# Side-chain swaps in a minibinder against a Bacteroidota ATP-binding protein

The site on this ATP-binding protein from Bacteroidota mixes exposed hydrophobic side chains with charged and polar ones. A binder must cover the former without burying the latter unpaired. All structures and binding outcomes below were computed, not measured.

Target sequence: MQKEIIVIIGGPGTGKSSIIDSLVAKGYCCYPEISREVTLEAQKRGIEQLFLEDPLLFSQMLLDGRVKQYNNAQNEAHTMVFIDRGIPDVVAYLDYIGDSYPDHFDLACRENNYTKIFILPPWEEIYQSDSERYENFEQAKTIYKHLIETYQKYGYHLIEVPKDSVDNRILYILDKI

Starting binder, 73 residues: SEEEDRQVKEMLDLLSKRDIKGMYRVGKKLSDDVWLQIIKYLKERSKDPDYYVMLGIAIALFFMHLDGVLDKN

Modelled complex:
Amino acid sequence: MQKEIIVIIGGPGTGKSSIIDSLVAKGYCCYPEISREVTLEAQKRGIEQLFLEDPLLFSQMLLDGRVKQYNNAQNEAHTMVFIDRGIPDVVAYLDYIGDSYPDHFDLACRENNYTKIFILPPWEEIYQSDSERYENFEQAKTIYKHLIETYQKYGYHLIEVPKDSVDNRILYILDKI
Amino acid sequence: SEEEDRQVKEMLDLLSKRDIKGMYRVGKKLSDDVWLQIIKYLKERSKDPDYYVMLGIAIALFFMHLDGVLDKN
């Protein structure tokens, strides 16, 4: 049985958390989004001390955490593993900022290859129910384009999940694996 | 705009004070454009060690914003 390491990407206003929560509730092996955990670790270690050496320290911690998720997924007994966001998300965000980064960020993206990438488009309706402004939806579309471009740069074919109910989106994802 | 300028100044003040709770409260309301202005301001001044630290914090907060998790802290 071939191992499937499946990444689900998408910004706020895409319904990603509902899809991940449903996959978990259905008993699938899912690795969570880690930026909150990385934030808490950085706070615990002392933000001032950490950033004196490198303004990209948080980005580096995310990169390391996502590489660890990839390695854990490779060693997982489950033949189908879902991961909430991927290593290339870090590079996509740095490119969006317009910041340069060390070559090892690019190397991590090239050396740790996922088998399937699902991308969730932003929904105006979902986004505005959590958002105060229409401009934030336009910015969500901009980061959506950056995510596509970055993942394609690393050779991935992205499978867009149609706007639909959570259950139908799950069926779509499972059918495309 | 004048509102964006006010938001930039407010966040820079919170960053300078290391007011973490204030950064989350205010930061979750900022647009990408305001965040990018904050980061640009800090990059231009990052030879100063204080602004260097502020830059690292601002980049981390913007990552959380883009991930949709800033308001969960």
């Amino acid at each position: 049985m071939q191992k499937e390491i499946i990444v689900i990407i998408g910004g706020p206003g895409t319904g990603k958390s509902s899809i991940i929560d449903s996959l978990v509730a259905k008993g699938y092996c899912c690795y969570p989004e880690i930026s909150r955990e990385v934030t808490l670790e950085a706070q615990k270690r002392g933000i001032e001390q950490l950033f004196l050496e490198d303004p990209l320290l948080f980005s580096q911690m995310l990169l390391d955490g996502r590489v660890k998720q990839y390695n854990n997924a490779q060693n997982e007994a489950h033949t189908m593993v879902f991961i909430d966001r991927g290593i290339p998300d870090v590079v996509a965000y740095l490119d969006y900022i317009g910041d340069s980064y060390p070559d090892h960020f690019d190397l991590a993206c090239r050396e740790n290859n996922y088998t399937k990438i699902f991308i969730l488009p932003p929904w105006e309706e979902i986004y505005q129910s959590d958002s105060e402004r229409y401009e934030n939806f336009e910015q969500a579309k901009t980061i959506y384009k950056h995510l596509i471009e970055t993942y394609q740069k690393y050779g991935y074919h992205l499978i867009e999940v149609p706007k639909d109910s959570v259950d139908n989106r799950i069926l779509y994802i499972l059918d495309k694996i | 705009s004048e509102e964006e300028d006010r938001q930039v100044k407010e966040m820079l003040d919170l960053l300078s004070k290391r007011d973490i709770k204030g950064m989350y409260r205010v930061g979750k309301k900022l647009s990408d454009d305001v965040w990018l202005q904050i980061i640009k301001y800090l990059k231009e001044r990052s030879k100063d060690p204080d602004y260097y630290v502020m830059l690292g914090i601002a980049i981390a907060l913007f990552f959380m914003h883009l991930d949709g998790v800033l308001d969960k802290n």

Each candidate carried two swaps in the binder and was compared with the current lead, initially the starting design. Swaps were carried forward only where stated.

1. Owing to S31G and D67G, the complex was predicted to weaken sharply, and no reliable pose emerged. Binder Ser31, in a loop, had only grazed target Gln139. Asp67, on binder helix 4, had formed salt bridges with target Arg66 and Arg85 and hydrogen bonds to Ser35 and Tyr93. Glycine offers no such side-chain bonds and may also have loosened the helix.

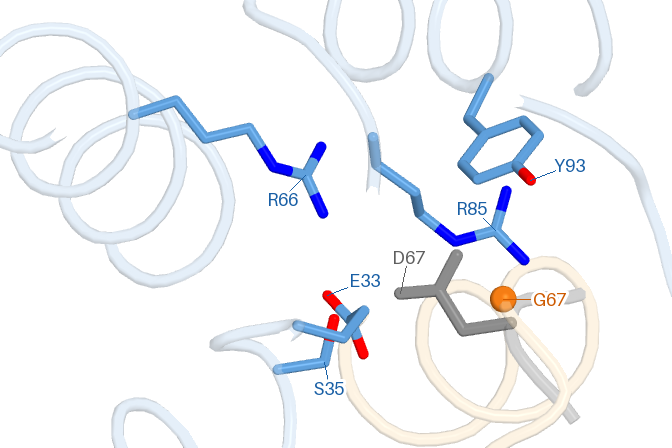
D67G near target Ser35, Arg66, Arg85 and Tyr93, with the old side chain gray, the new one orange and target residues blue. Dashes in these pictures mark polar contacts in a single prediction; the text goes by what most predictions agree on, which may be fewer bonds.

2. The predicted consequence of Y52S and L66I, both on helix 4, was weakened binding. Binder Tyr52 had lain against target Leu52, Glu53 and Pro55 and hydrogen-bonded to the Glu53 backbone, whereas serine only brushed Phe51 and Pro55. Binder Ile66 kept target Tyr93 and Tyr96 and reached Ile143, but lost the backbone hydrogen bond to Tyr93. Either loss could have contributed.

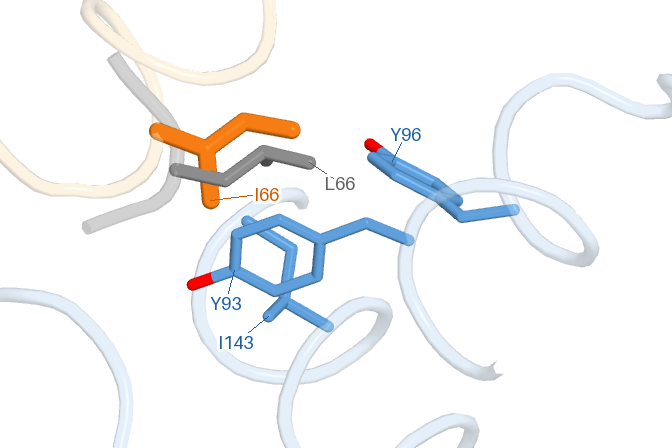
L66I beside target Tyr93, Tyr96 and Ile143.

3. Checked in silico, R18N with F63L looked like a major downgrade, with no trustworthy pose. Binder loop residue Arg18 had paired with target Glu48. Binder Phe63, on helix 4, had nestled among target Phe58, Leu62, Val90, Tyr93, Leu94 and Ile97. Leucine may have underfilled that pocket, although the salt bridge was removed at the same time.

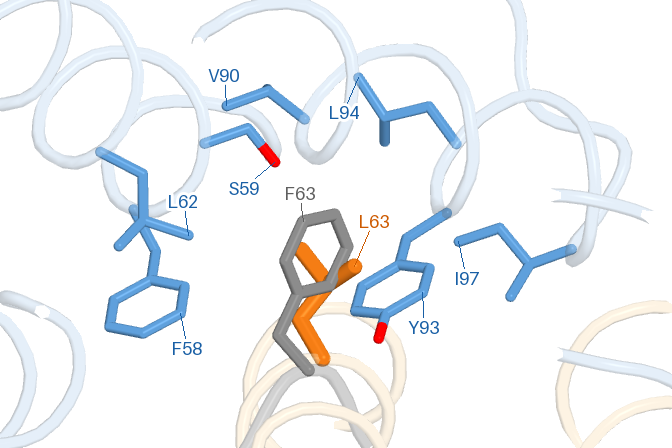
F63L among target Phe58, Leu62, Tyr93, Leu94 and Ile97.

4. Edited by Y52W and L66Q, the binder was expected to bind far less strongly and could not be placed reliably. Tryptophan lacks the hydroxyl of binder Tyr52, and glutamine put a polar amide where binder Leu66 had met target Tyr93 and Tyr96. Either could have spoiled the fit.

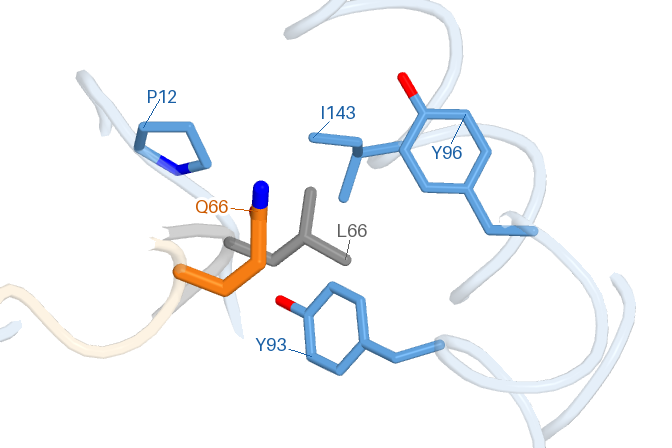
L66Q near target Pro12, Tyr93, Tyr96 and Ile143.

5. The Y52R and D67N variant had lower predicted affinity than the current lead. Binder Arg52 touched target Pro55 and hydrogen-bonded to the Leu52 backbone, but covered less of that loop. Binder Asn67 kept a hydrogen bond to target Arg85 while losing the salt bridges and Tyr93 contact, suggesting that the charge mattered.

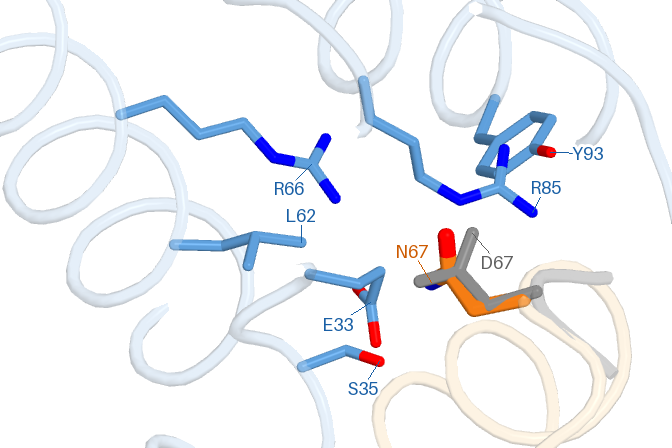
D67N near target Ser35, Arg66, Arg85 and Tyr93.

6. Owing to D33H and G56M, the modelled complex weakened. Position 33, on binder helix 3, stayed marginal to target Gln139. On helix 4, Met56 pressed against target Phe51 and Pro55, which glycine had hardly reached. Contacts shifted elsewhere, including loss of binder Tyr24's hydrogen bond to target Gln43, so the added bulk may have unseated its neighbours.

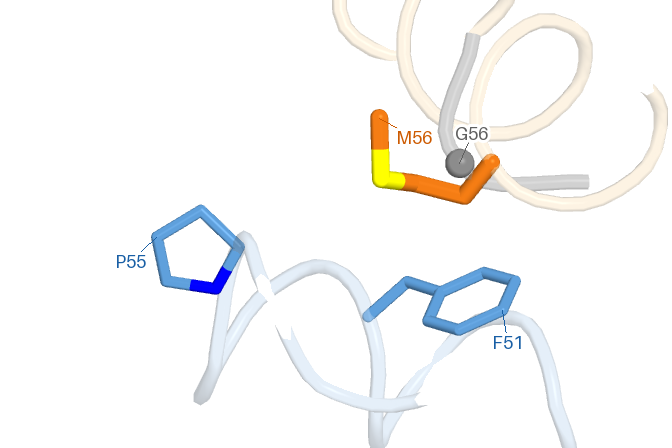
G56M beside target Phe51 and Pro55.

7. The computed consequence of V69N and N73E was roughly preserved binding, and the current lead stayed. In the binder's tail, Asn69 gained a hydrogen bond to target Ser35, while Glu73 lost a faint contact with Arg36 and Thr39. Binder Asp67 also lost its salt bridge to target Arg66, and binder Leu66 its backbone bond to Tyr93. Gains and losses may have cancelled.

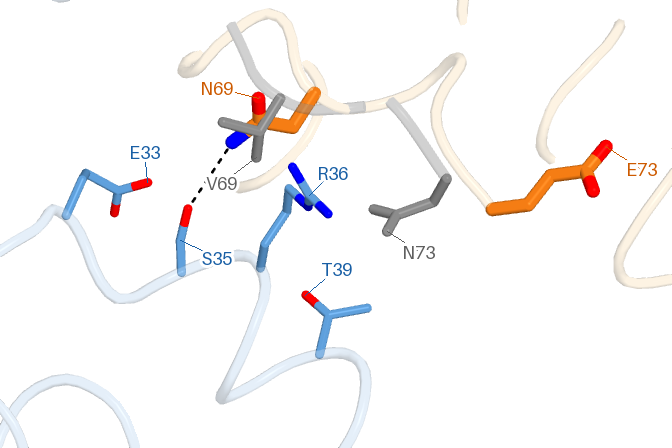
V69N and N73E near target Glu33, Ser35, Arg36 and Thr39.

8. Checked in silico, A60L with F62T looked like an upgrade, and it became the current lead. On helix 4, Ala60 had reached only target Phe58, but leucine also engaged Ile47 and Phe51. Binder Thr62 gave up phenylalanine's packing on target Tyr96 and Ile97, while binder Ile59 gained contact with Ile97. Better hydrophobic filling at position 60 was the likely benefit, though neither swap was tested alone.

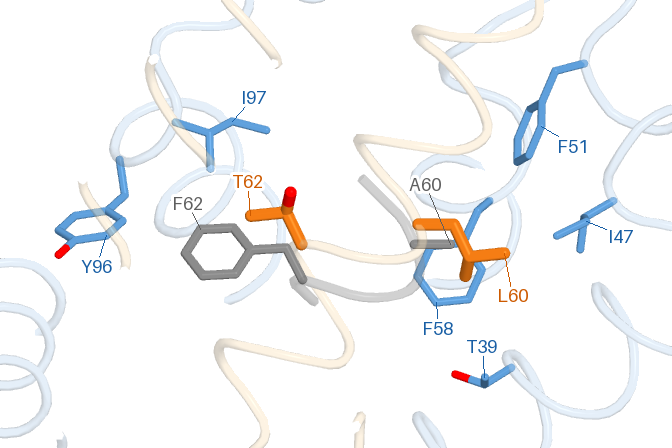
A60L and F62T with target Ile47, Phe51, Phe58, Tyr96 and Ile97.

9. Edited by D33S and D67F, the binder was predicted to bind much less strongly, without a dependable pose. Binder Asp33 had no stable target contact in the current lead, but Asp67 still bonded to target Arg85 and Tyr93. A phenyl ring can replace neither bond, making D67F the likelier cause.

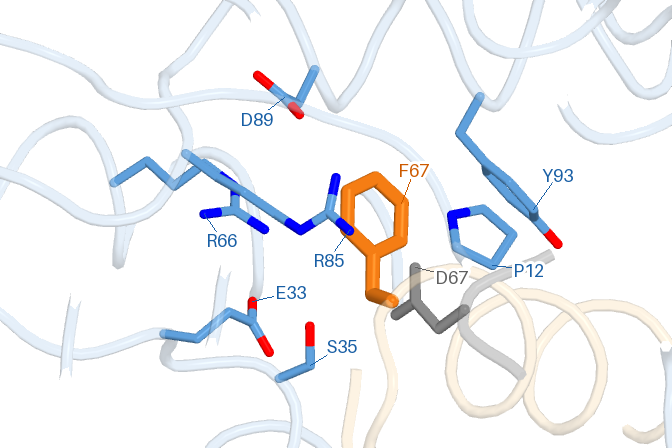
D67F near target Ser35, Arg66, Arg85 and Tyr93.

10. The L60N and V69M variant had far lower computed affinity and an uncertain pose. Binder Val69 had made no lasting target contact. Asparagine at 60 replaced leucine's packing on target Ile47, Phe51 and Phe58 with an amide, which is probably costly to bury there.

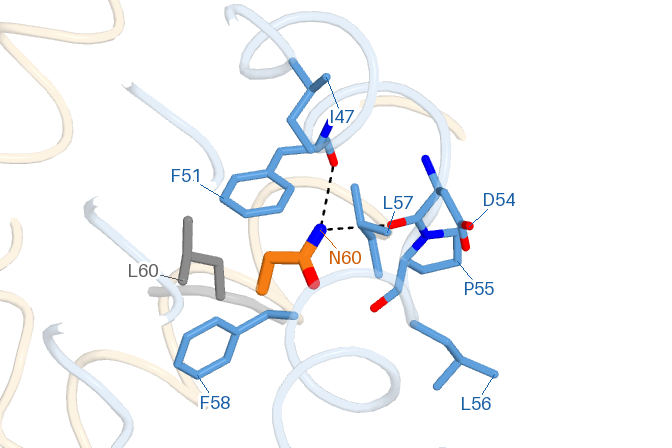
L60N near target Ile47, Phe51 and Phe58.

11. Owing to Y24F and G56P, the predicted complex weakened greatly, and its arrangement was unresolved. Y24F removed the hydroxyl through which binder helix 2 had bonded to target Gln43. Proline, replacing a glycine that skimmed target Phe51 and Pro55, could have distorted helix 4.

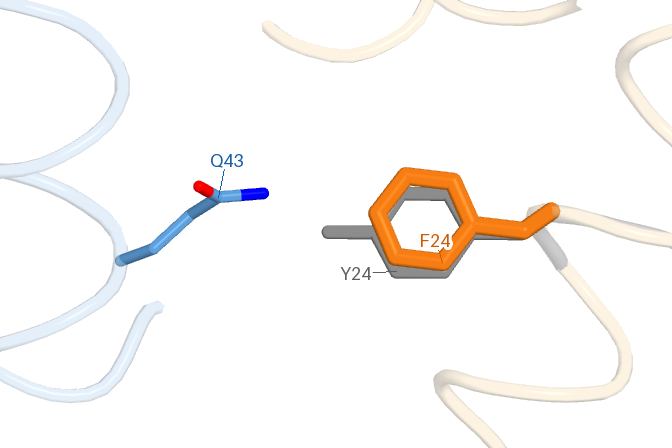
Y24F near target Gln43, with the variant laid onto the earlier design's pose.

12. The expected consequence of L60N and D67F was severely weakened binding, with no credible pose. Helix 4 now offered an amide to target Ile47, Phe51 and Phe58, and a nonpolar ring to Arg85. Both patches were plausibly mismatched.

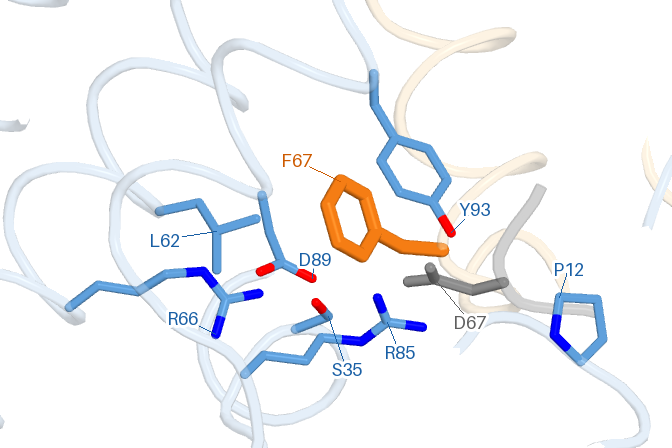
D67F near target Ser35, Arg85, Asp89 and Tyr93.

13. Checked in silico, L36F with L60F looked like an upgrade, and both swaps entered the current lead. On binder helix 3, Phe36 retained leucine's contact with target Ile97 and added Tyr96. Binder Phe60 kept target Ile47, Phe51 and Phe58 and extended to Thr39, Ala42 and Gln43. Both rings appeared to cover more surface, so the credit could not be divided.

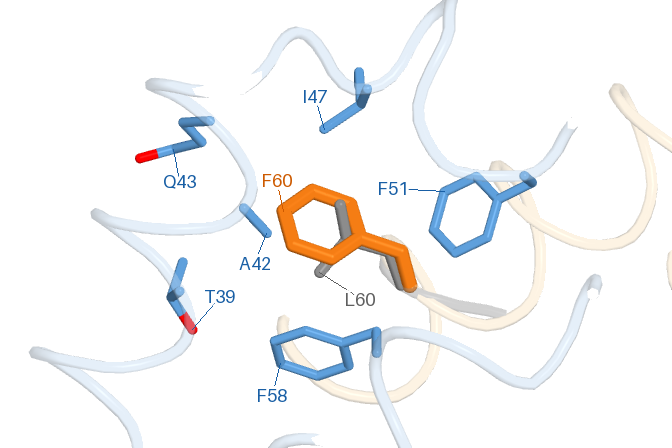
L60F among target Thr39, Ala42, Gln43, Ile47, Phe51 and Phe58.

14. Edited by F60N and D67F, the binder was expected to bind far more weakly, and no pose was convincing. The swaps removed both the ring lying against target Ile47, Phe51 and Phe58 and the carboxylate paired with Arg85. The relocated phenyl group apparently offered no compensation.

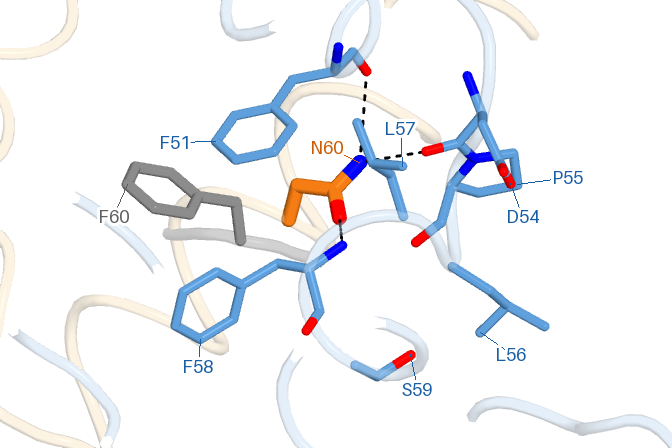
F60N near target Phe51, Pro55 and Phe58.

15. The Y24F and F60N variant had much lower predicted affinity, and the binder shifted. Binder Phe24 lost the hydrogen bond and only grazed target Gln43 and Phe51. Binder Asn60 touched target Phe51 and Pro55 and bonded to the backbone of Asp54, Leu57 and Phe58. These bonds seemingly could not offset the lost aromatic packing and the broken salt bridge from binder Lys43 to target Asp99.

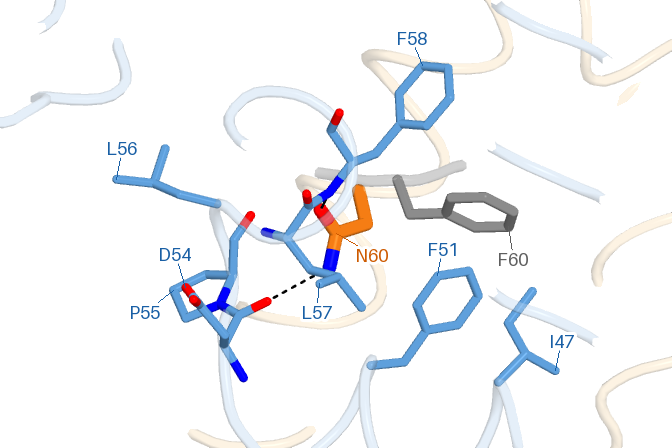
F60N beside target Phe51, Asp54, Pro55, Leu57 and Phe58.

16. Owing to I20G and V69M, the computed complex weakened. Binder Ile20, on helix 2, had rested on target Ile47, and glycine lost that contact. Binder Met69 reached target Ser35 and Arg36, and binder Arg18 regained its salt bridge with Glu48. Uncovering Ile47 or destabilizing helix 2 may have outweighed these gains.

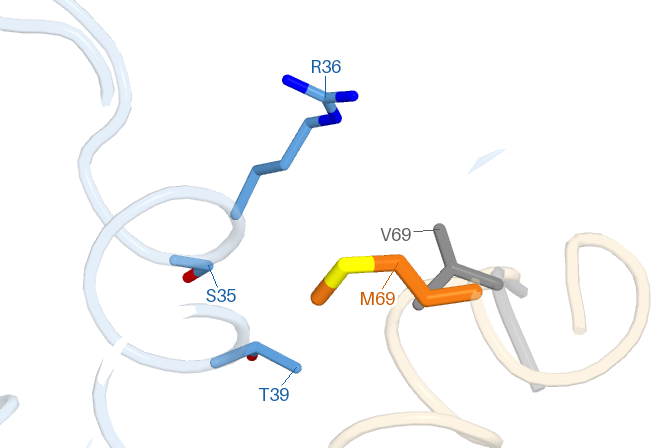
V69M near target Ser35, Arg36 and Thr39.

17. The modelled consequence of K29H and D67F was greatly weakened binding, with no reliable placement. Binder Lys29, on helix 2, had no persistent target contact. Loss of Asp67's bonds to target Arg85 and Tyr93 was the likelier explanation, consistent with every other D67F candidate.

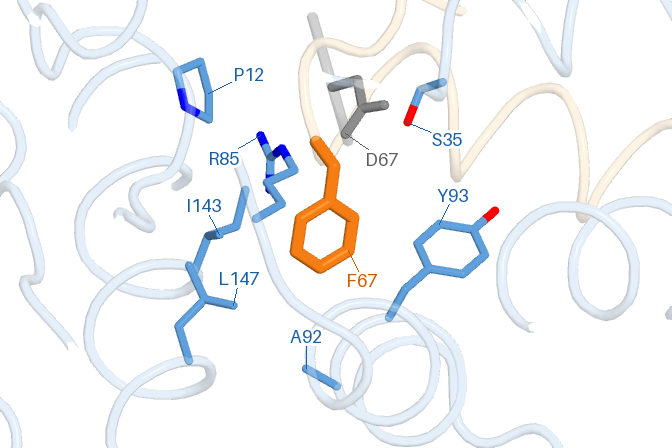
D67F near target Pro12, Ser35, Arg85 and Tyr93.

18. Checked in silico, F60N with V69M looked like a large downgrade. Of the target residues that binder Phe60 had covered, asparagine retained only Phe58, and binder Ile20 slipped off target Ile47. Binder Met69 met target Ser35, Arg36 and Thr39, but this peripheral packing apparently could not make up the loss.

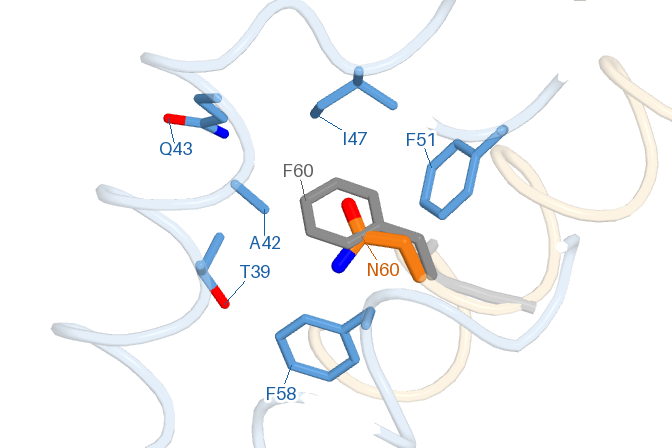
F60N near target Thr39, Ile47, Phe51 and Phe58.

Candidate 13 was the best design overall, differing from the start by L36F, A60F and F62T. Its interface was modelled with confidence, and its predicted binding was far better than the starting design's.

Final binder: SEEEDRQVKEMLDLLSKRDIKGMYRVGKKLSDDVWFQIIKYLKERSKDPDYYVMLGIAIFLTFMHLDGVLDKN

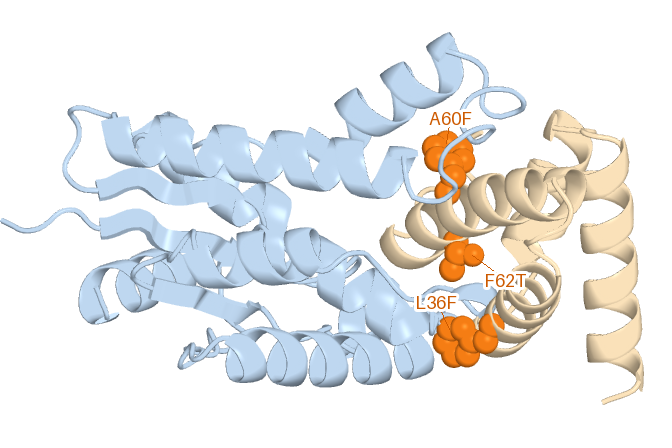
The whole final complex, with the target pale blue, the binder pale orange and side chains that differ from the start as orange spheres.

The predictions favor an interface carried by binder helix 4. Position 60 suits a large hydrophobe, with phenylalanine present in the best design, against target Ile47, Phe51 and Phe58. They also favor keeping binder Phe63 against target Phe58, Leu62, Tyr93 and Leu94, and binder Asp67 bonded to target Arg85 and Tyr93. Support appears to come from binder Tyr52 on the target's Leu52–Pro55 loop, Leu66 and Phe36 around target Tyr96, Ile20 on target Ile47, and Tyr24 bonded to target Gln43. Position 62 did not need a ring.

Because swaps came in pairs, these preferences remain inferences. The predictions argue against asparagine at binder position 60, an uncharged residue at 67, methionine or proline at 56, and trading central hydrophobic packing for extra contacts at the tail.